The target is the putative DNA-binding transcriptional regulator YafY from Nocardioidaceae, possibly just one domain of it.

Target sequence: MDVVVNEARLNRTVLLTARESDGSTETREVEPYSIRPGAAGKPDRLFAYCLQRASIRSWHLVNLISAEATGNPFEPRWAVEL

Starting antibody Fv, with heavy chain (HC) and light chain (LC) each numbered sequentially: VH: QVQLQESGPGLVKPSETLSLTCTVSGGSFNDLNVNYGWIRQPPGKGLEWIGSITPRGIAIYNPSLKSRVTISVDTSKNQFSLKMNSMTAADTAVYYCARIYFKLPPLNSLKPVDYFKYWGQGTLVTVSS VL: QSALTQPPSVSGAPGQRVAISCTGSSARIGEDNDAHWYQQLPRTAPKLLIYGNSKRPSGVPDRFSGSQSGTSASLVITGLQPEDEADYFCQSYDDSLDRGVFGTGTKVTVL

All structures and binding effects here are computed rather than measured, and may be mistaken.

The first candidate, HC L107I with LC E31P, is predicted to bind much more weakly than the starting design. HC L107 only grazes target R36 and E81, whereas LC E31 forms a salt bridge with target K42 and hydrogen bonds with R45 and H60. Proline has neither a carboxylate nor a backbone NH, which makes it the likelier cause, although the model cannot place this variant reliably.

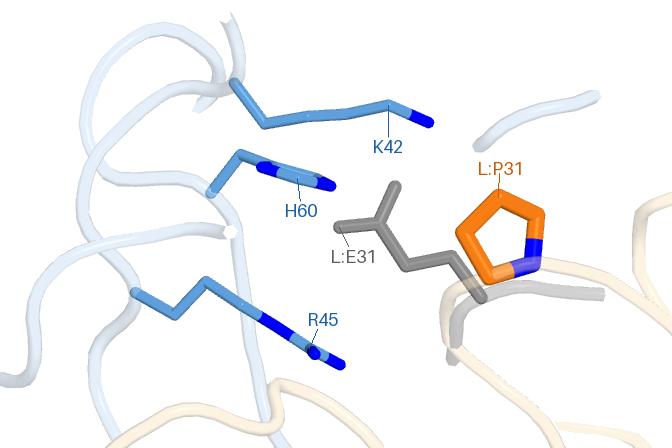
LC E31P near target K42, R45 and H60, overlaid on the parent pose, with the old side chain gray, the new one orange and target residues blue. In every panel, a dashed line is a polar contact in that particular model; only those that persist from model to model count as bonds in the text.

With HC I60P and LC D95L, predicted affinity falls sharply. HC I60, in CDR-H2, rests against target R53 and A54, and LC D95, in CDR-L3, pairs with target R53 and R57. No dependable complex emerges. Proline may distort CDR-H2, and leucine puts a bulky hydrophobic group among arginines, but the two effects cannot be separated.

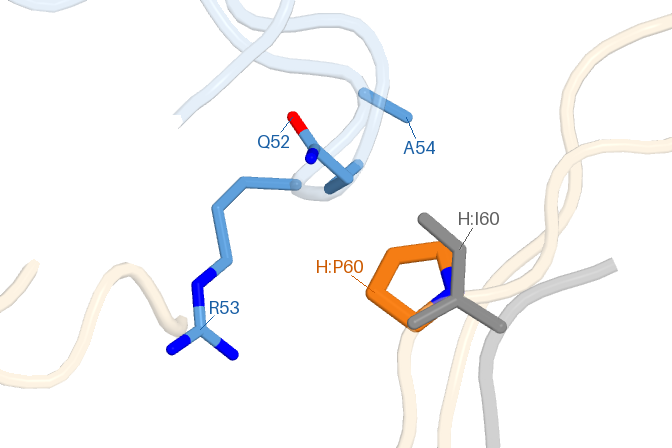
HC I60P with target Q52, R53 and A54.

HC K103E/P112L comes out ahead in the prediction and becomes the parent sequence. HC L112 keeps the proline's contacts with target I56 and R57 and also reaches F47, plausibly covering this hydrophobic patch better. HC E103 is as peripheral as the lysine was, though its charge may suit an arginine-rich surface. Nearby, HC D114 trades its salt bridge with target R53 for a hydrogen bond to S55. Either mutation could account for the gain.

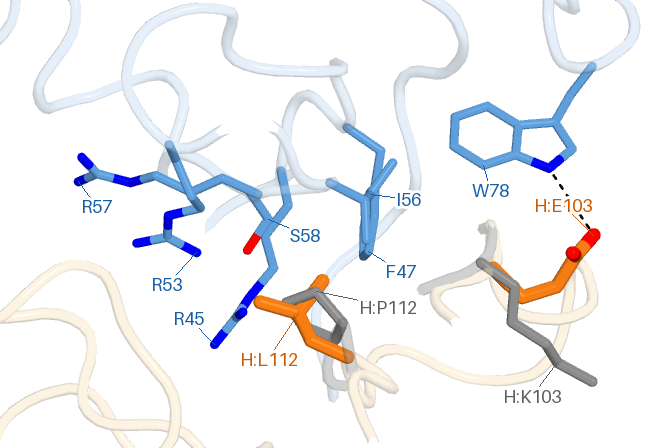
HC P112L and K103E with target F47, I56, R57 and W78 among the surrounding residues.

HC N35Y/P105V is far less likely to bind, by the model, than this new parent. HC N35 hydrogen bonds to the backbone of target A54, an interaction that a much larger tyrosine would struggle to reproduce. HC P105 lies against target F47 and makes a backbone hydrogen bond to R36, so valine may loosen a useful turn in CDR-H3. Both explanations are inferences, since the variant's position is unresolved.

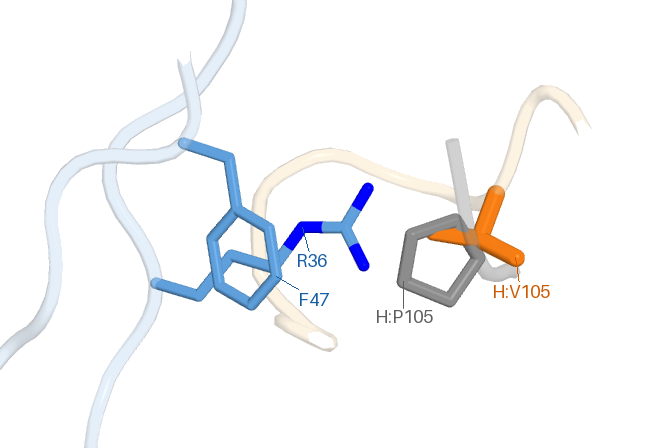
HC P105V near target R36 and F47, overlaid on the parent pose.

Predicted affinity also drops steeply for HC L104P/L107I. HC L104 sits among target F47, I56 and W78, and proline retains only the W78 contact. HC I107 gives up the leucine's contact with target E81 and merely brushes R36. HC D114 regains its salt bridge with target R53, but that apparently cannot compensate for the thinner hydrophobic packing.

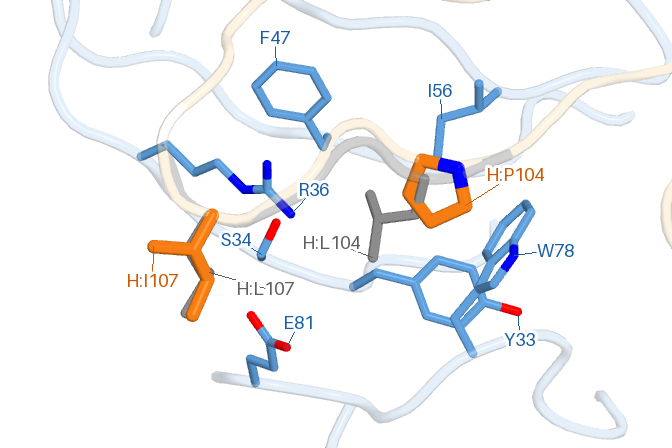
HC L104P and L107I with target residues including R36, F47, I56, W78 and E81.

HC D114R with LC R28G/Y93S finishes well behind the parent sequence in the prediction. HC R114 loses the hydrogen bond to target S55 and brings positive charge into the vicinity of target R53. LC S93 is too short to meet that arginine as the tyrosine does. LC position 28 makes no lasting contact either way. The salt bridge from LC D98 to target R28 also disappears, so the damage seems spread across the site.

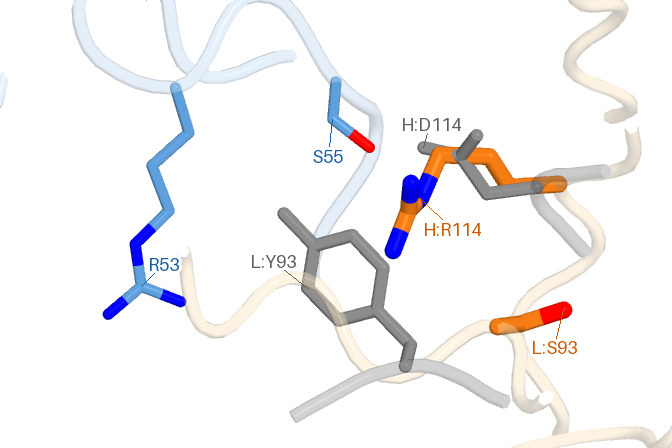
HC D114R and LC Y93S with target R53 and S55.

The candidate carrying HC N33W/E103I and LC Y93D is predicted to bind far more weakly. HC N33 lies against target W78 with HC E103 close by, so tryptophan and isoleucine may crowd that ring. LC D93 could in principle attract target R53, but it gives up the tyrosine's broad contact surface. The model finds no trustworthy arrangement in which to check these ideas.

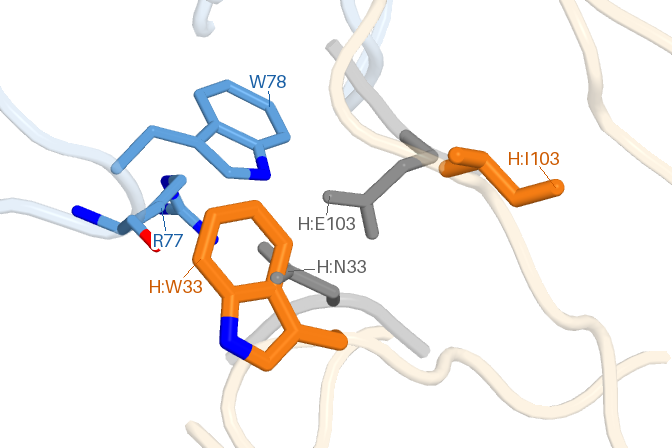
HC N33W and E103I near target R77 and W78, overlaid on the parent pose.

For HC L32F/I58V with LC D32L, the modelled chance of binding is much lower. HC L32 nestles against target E75 and R77, with a backbone hydrogen bond to R77 that a bulkier ring might disturb. LC D32L removes a salt bridge to target R45, while HC I58 has only a glancing contact with target L51 to lose. With the complex poorly defined, no single mutation can be blamed.

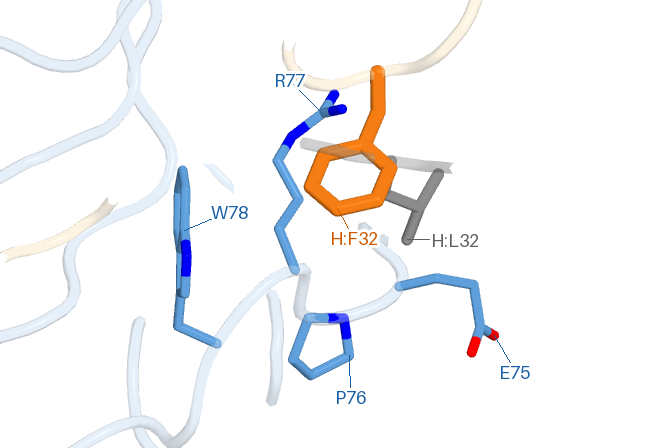
HC L32F with target E75, P76, R77 and W78.

HC D114L with LC I29S comes out behind in the prediction. Leucine cannot make the aspartate's hydrogen bond to target S55 and finds no replacement. LC S29 gains a contact with target H60, but LC D32 loses its salt bridge to target R45. LC R28 now pairs with target E20 while also approaching target R57, a like charge. The new contacts appear not to repay the lost ones.

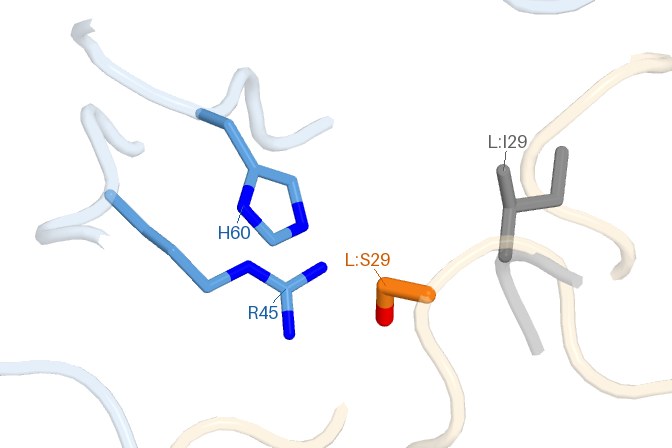
LC I29S near target R45 and H60, with the parent overlaid on the new pose.

Predicted affinity falls a long way with HC L32V/I60N, and the binding geometry becomes uncertain. Valine is shorter than leucine and branches next to the backbone, so it may fit less well against target E75 and R77. Asparagine replaces the nonpolar surface that HC I60 presents to target R53 and A54. Both mutations plausibly weaken packing outside CDR-H3.

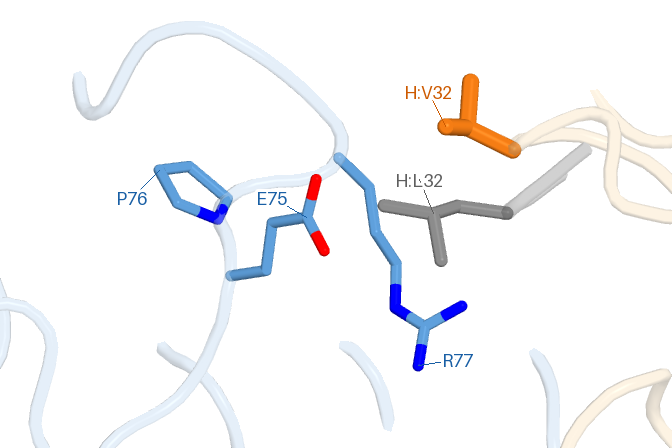
HC L32V near target E75, P76 and R77, overlaid on the parent pose.

HC L110P with LC Y93F is predicted to bind more weakly. HC L110 spans target R36, G38, R45 and F47, whereas proline keeps only the F47 packing and makes a backbone hydrogen bond to R45. HC S109 also loses its backbone hydrogen bond to target R36. LC F93 no longer holds steadily against target R53, which suggests that the tyrosine's hydroxyl helps, though that change is not tested alone.

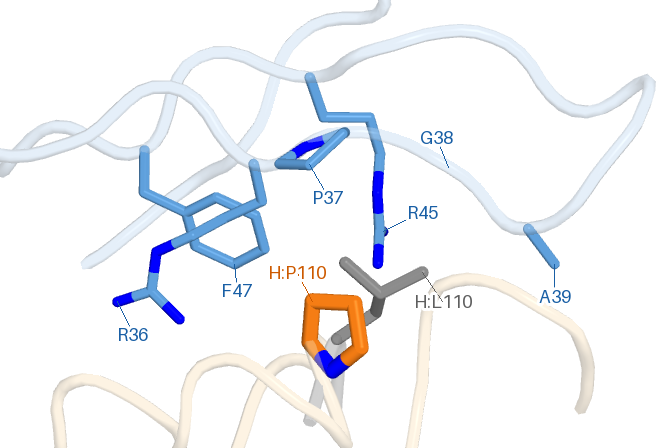
HC L110P with target R36, P37, G38, A39, R45 and F47.

HC L110Y/D114L with LC D32S leaves the antibody much less likely to bind, by the model. Tyrosine may be too large for the space HC L110 occupies between target R36 and F47. The other mutations remove carboxylates that engage target S55 and R45. No reliable placement is found, so crowding and lost polar contacts both remain possible causes.

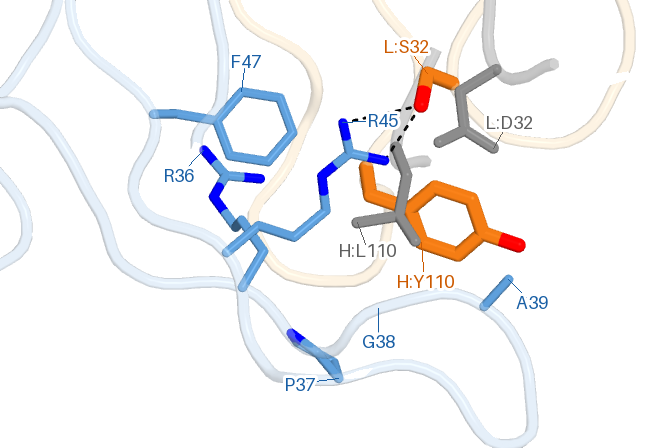
HC L110Y and LC D32S with target R36, P37, G38, A39, R45 and F47.

With HC I58K/L107P and LC G100A, predicted affinity rises, and all three mutations pass into the parent sequence. The contacts do not explain the gain. HC K58 skims target L51 just as isoleucine does, HC P107 touches target E81 less than leucine does, and LC position 100 stays clear of the target. Proline and alanine both restrict backbone freedom, so they may help hold their loops in shape.

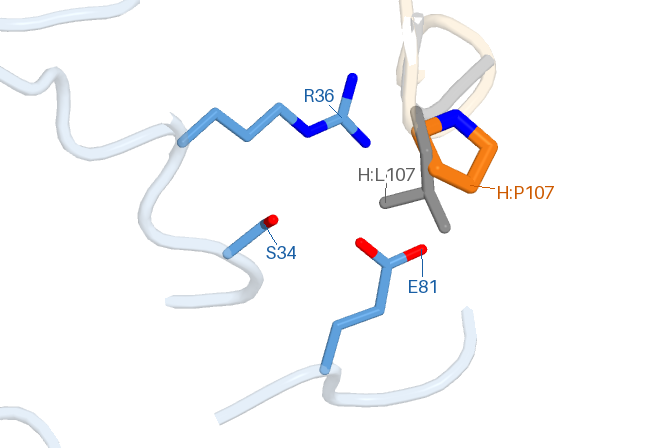
HC L107P with target S34, R36 and E81.

HC F102M/L110K with LC E31K trails far behind in the prediction, and the antibody docks differently. HC M102 keeps the phenylalanine's contact with target S55 but loses Y49 and W78. HC K110 leaves the patch around target F47 and forms salt bridges with target D22 and E26. LC K31 loses the glutamate's pairing with target R45. New salt bridges seem a poor exchange for the original packing and charge match.

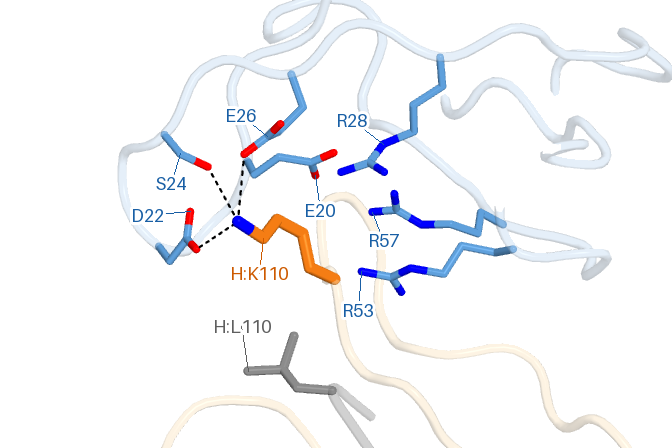
HC L110K near target E20, D22, S24 and E26, with the parent overlaid on the new pose.

HC P106D with LC D95G is predicted to bind more tightly and is carried forward as the parent sequence. HC D106 preserves the backbone hydrogen bond to target R36 and adds negative charge nearby. LC G95 gives up a salt bridge to target R53, but HC D114 now pairs with that arginine. HC E103 gains a hydrogen bond to target W78 and HC L104 contacts target I56, while LC D32 releases target R45. Better seating of CDR-H3 may outweigh the light-chain losses, though neither mutation is isolated.

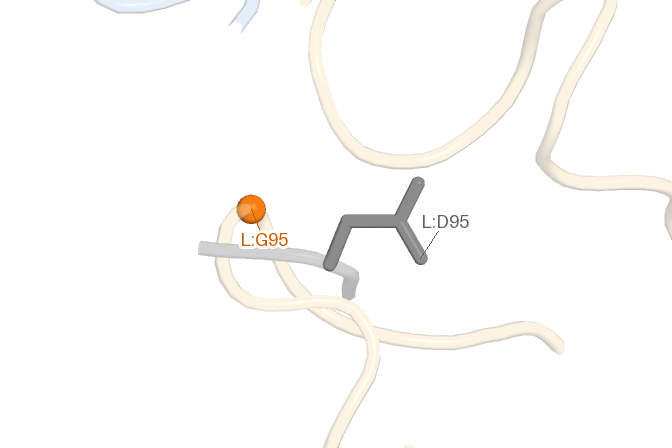
LC D95G, with the parent overlaid on the new pose and no target residue near enough to show.

HC L104D/P105I causes a large fall in predicted affinity. In the parent, HC L104 is surrounded by target Y33, F47, I56 and W78, where burying a carboxylate should be costly. Isoleucine also removes the ring constraint of HC P105, beside target R36 and F47. The model gives no firm complex, but the result suggests that extra negative charge does not suit this part of the site.

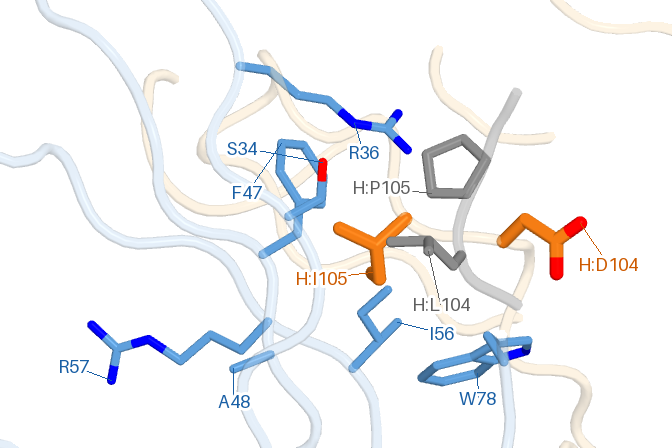
HC L104D and P105I near target R36, F47, I56 and W78, overlaid on the parent pose.

HC L112K/D114Y with LC E31D is much less likely to bind, according to the model, and has no well-defined orientation. HC K112 would put a positive charge where leucine meets target R57. HC Y114 cannot replace the salt bridge to target R53. LC D31 keeps its charge but may be too short to reach both target K42 and H60 as glutamate does.

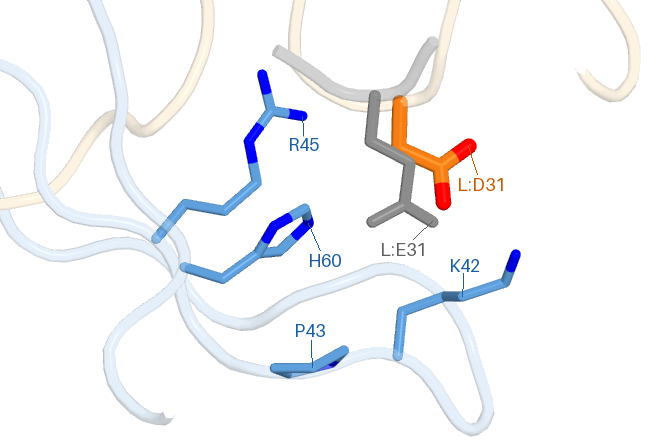
LC E31D near target K42, P43, R45 and H60, overlaid on the parent pose.

HC L32P with LC L97W lands far behind the parent in the prediction. Proline may upset the backbone hydrogen bond and packing between HC L32 and target R77. LC L97 lies along target R57 and makes a backbone hydrogen bond to R53, and tryptophan may not fit there. The variant cannot be positioned with confidence, so either could be responsible.

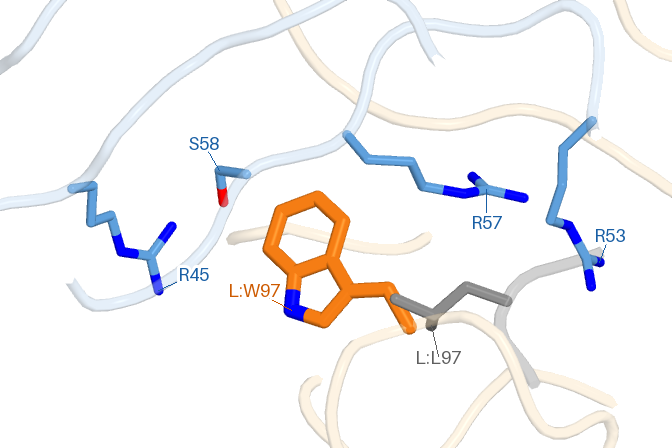
LC L97W with target R45, R53, R57 and S58.

The best design overall carries HC I58K/K103E/P106D/L107P/P112L and LC D95G/G100A. It is predicted to bind much more tightly than the starting antibody, with a confidently modelled interface.

Final sequence: VH: QVQLQESGPGLVKPSETLSLTCTVSGGSFNDLNVNYGWIRQPPGKGLEWIGSITPRGKAIYNPSLKSRVTISVDTSKNQFSLKMNSMTAADTAVYYCARIYFELPDPNSLKLVDYFKYWGQGTLVTVSS VL: QSALTQPPSVSGAPGQRVAISCTGSSARIGEDNDAHWYQQLPRTAPKLLIYGNSKRPSGVPDRFSGSQSGTSASLVITGLQPEDEADYFCQSYDGSLDRAVFGTGTKVTVL

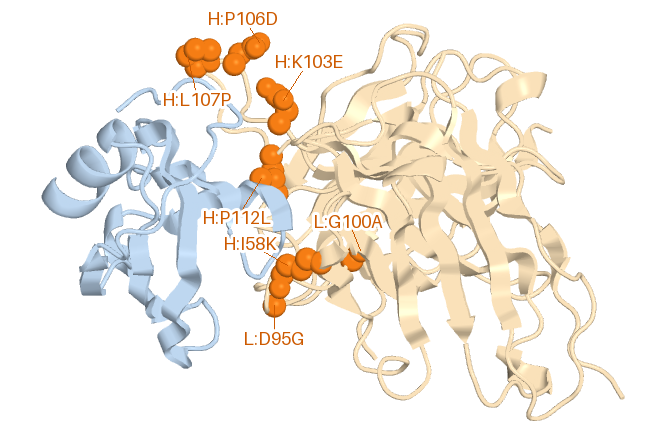
The final complex, with the target pale blue, the antibody pale orange and the mutated side chains as orange spheres.

The predictions favor a binder whose CDR-H3 covers the target's hydrophobic patch of Y33, F47, Y49, I56 and W78. That means an aromatic ring at HC 102, leucines at HC 104 and 110, and proline at HC 105, with backbone hydrogen bonds from HC 105, 106 and 109 to target R36. Further out, they favor medium-sized aliphatic side chains: HC L32 against target E75 and R77, HC I60 against target R53 and A54, and HC L112 and LC L97 along target R57. LC Y93 adds packing against target R53.

Around this core, the model prefers well-placed carboxylates: HC D114 for target R53 and S55, LC E31 for target K42 and H60, and LC D98 for target R28. Not every salt bridge is needed, since the best design does without those from LC 32 and 95. Its mutations lie mostly at lightly engaged positions or preserve an existing contact.

The predictions argue against charges in the hydrophobic core, positive residues facing the target's basic side chains, and prolines or large rings in place of residues that already fit closely. Every candidate combines mutations, so these preferences are firmer as a pattern than at any single position.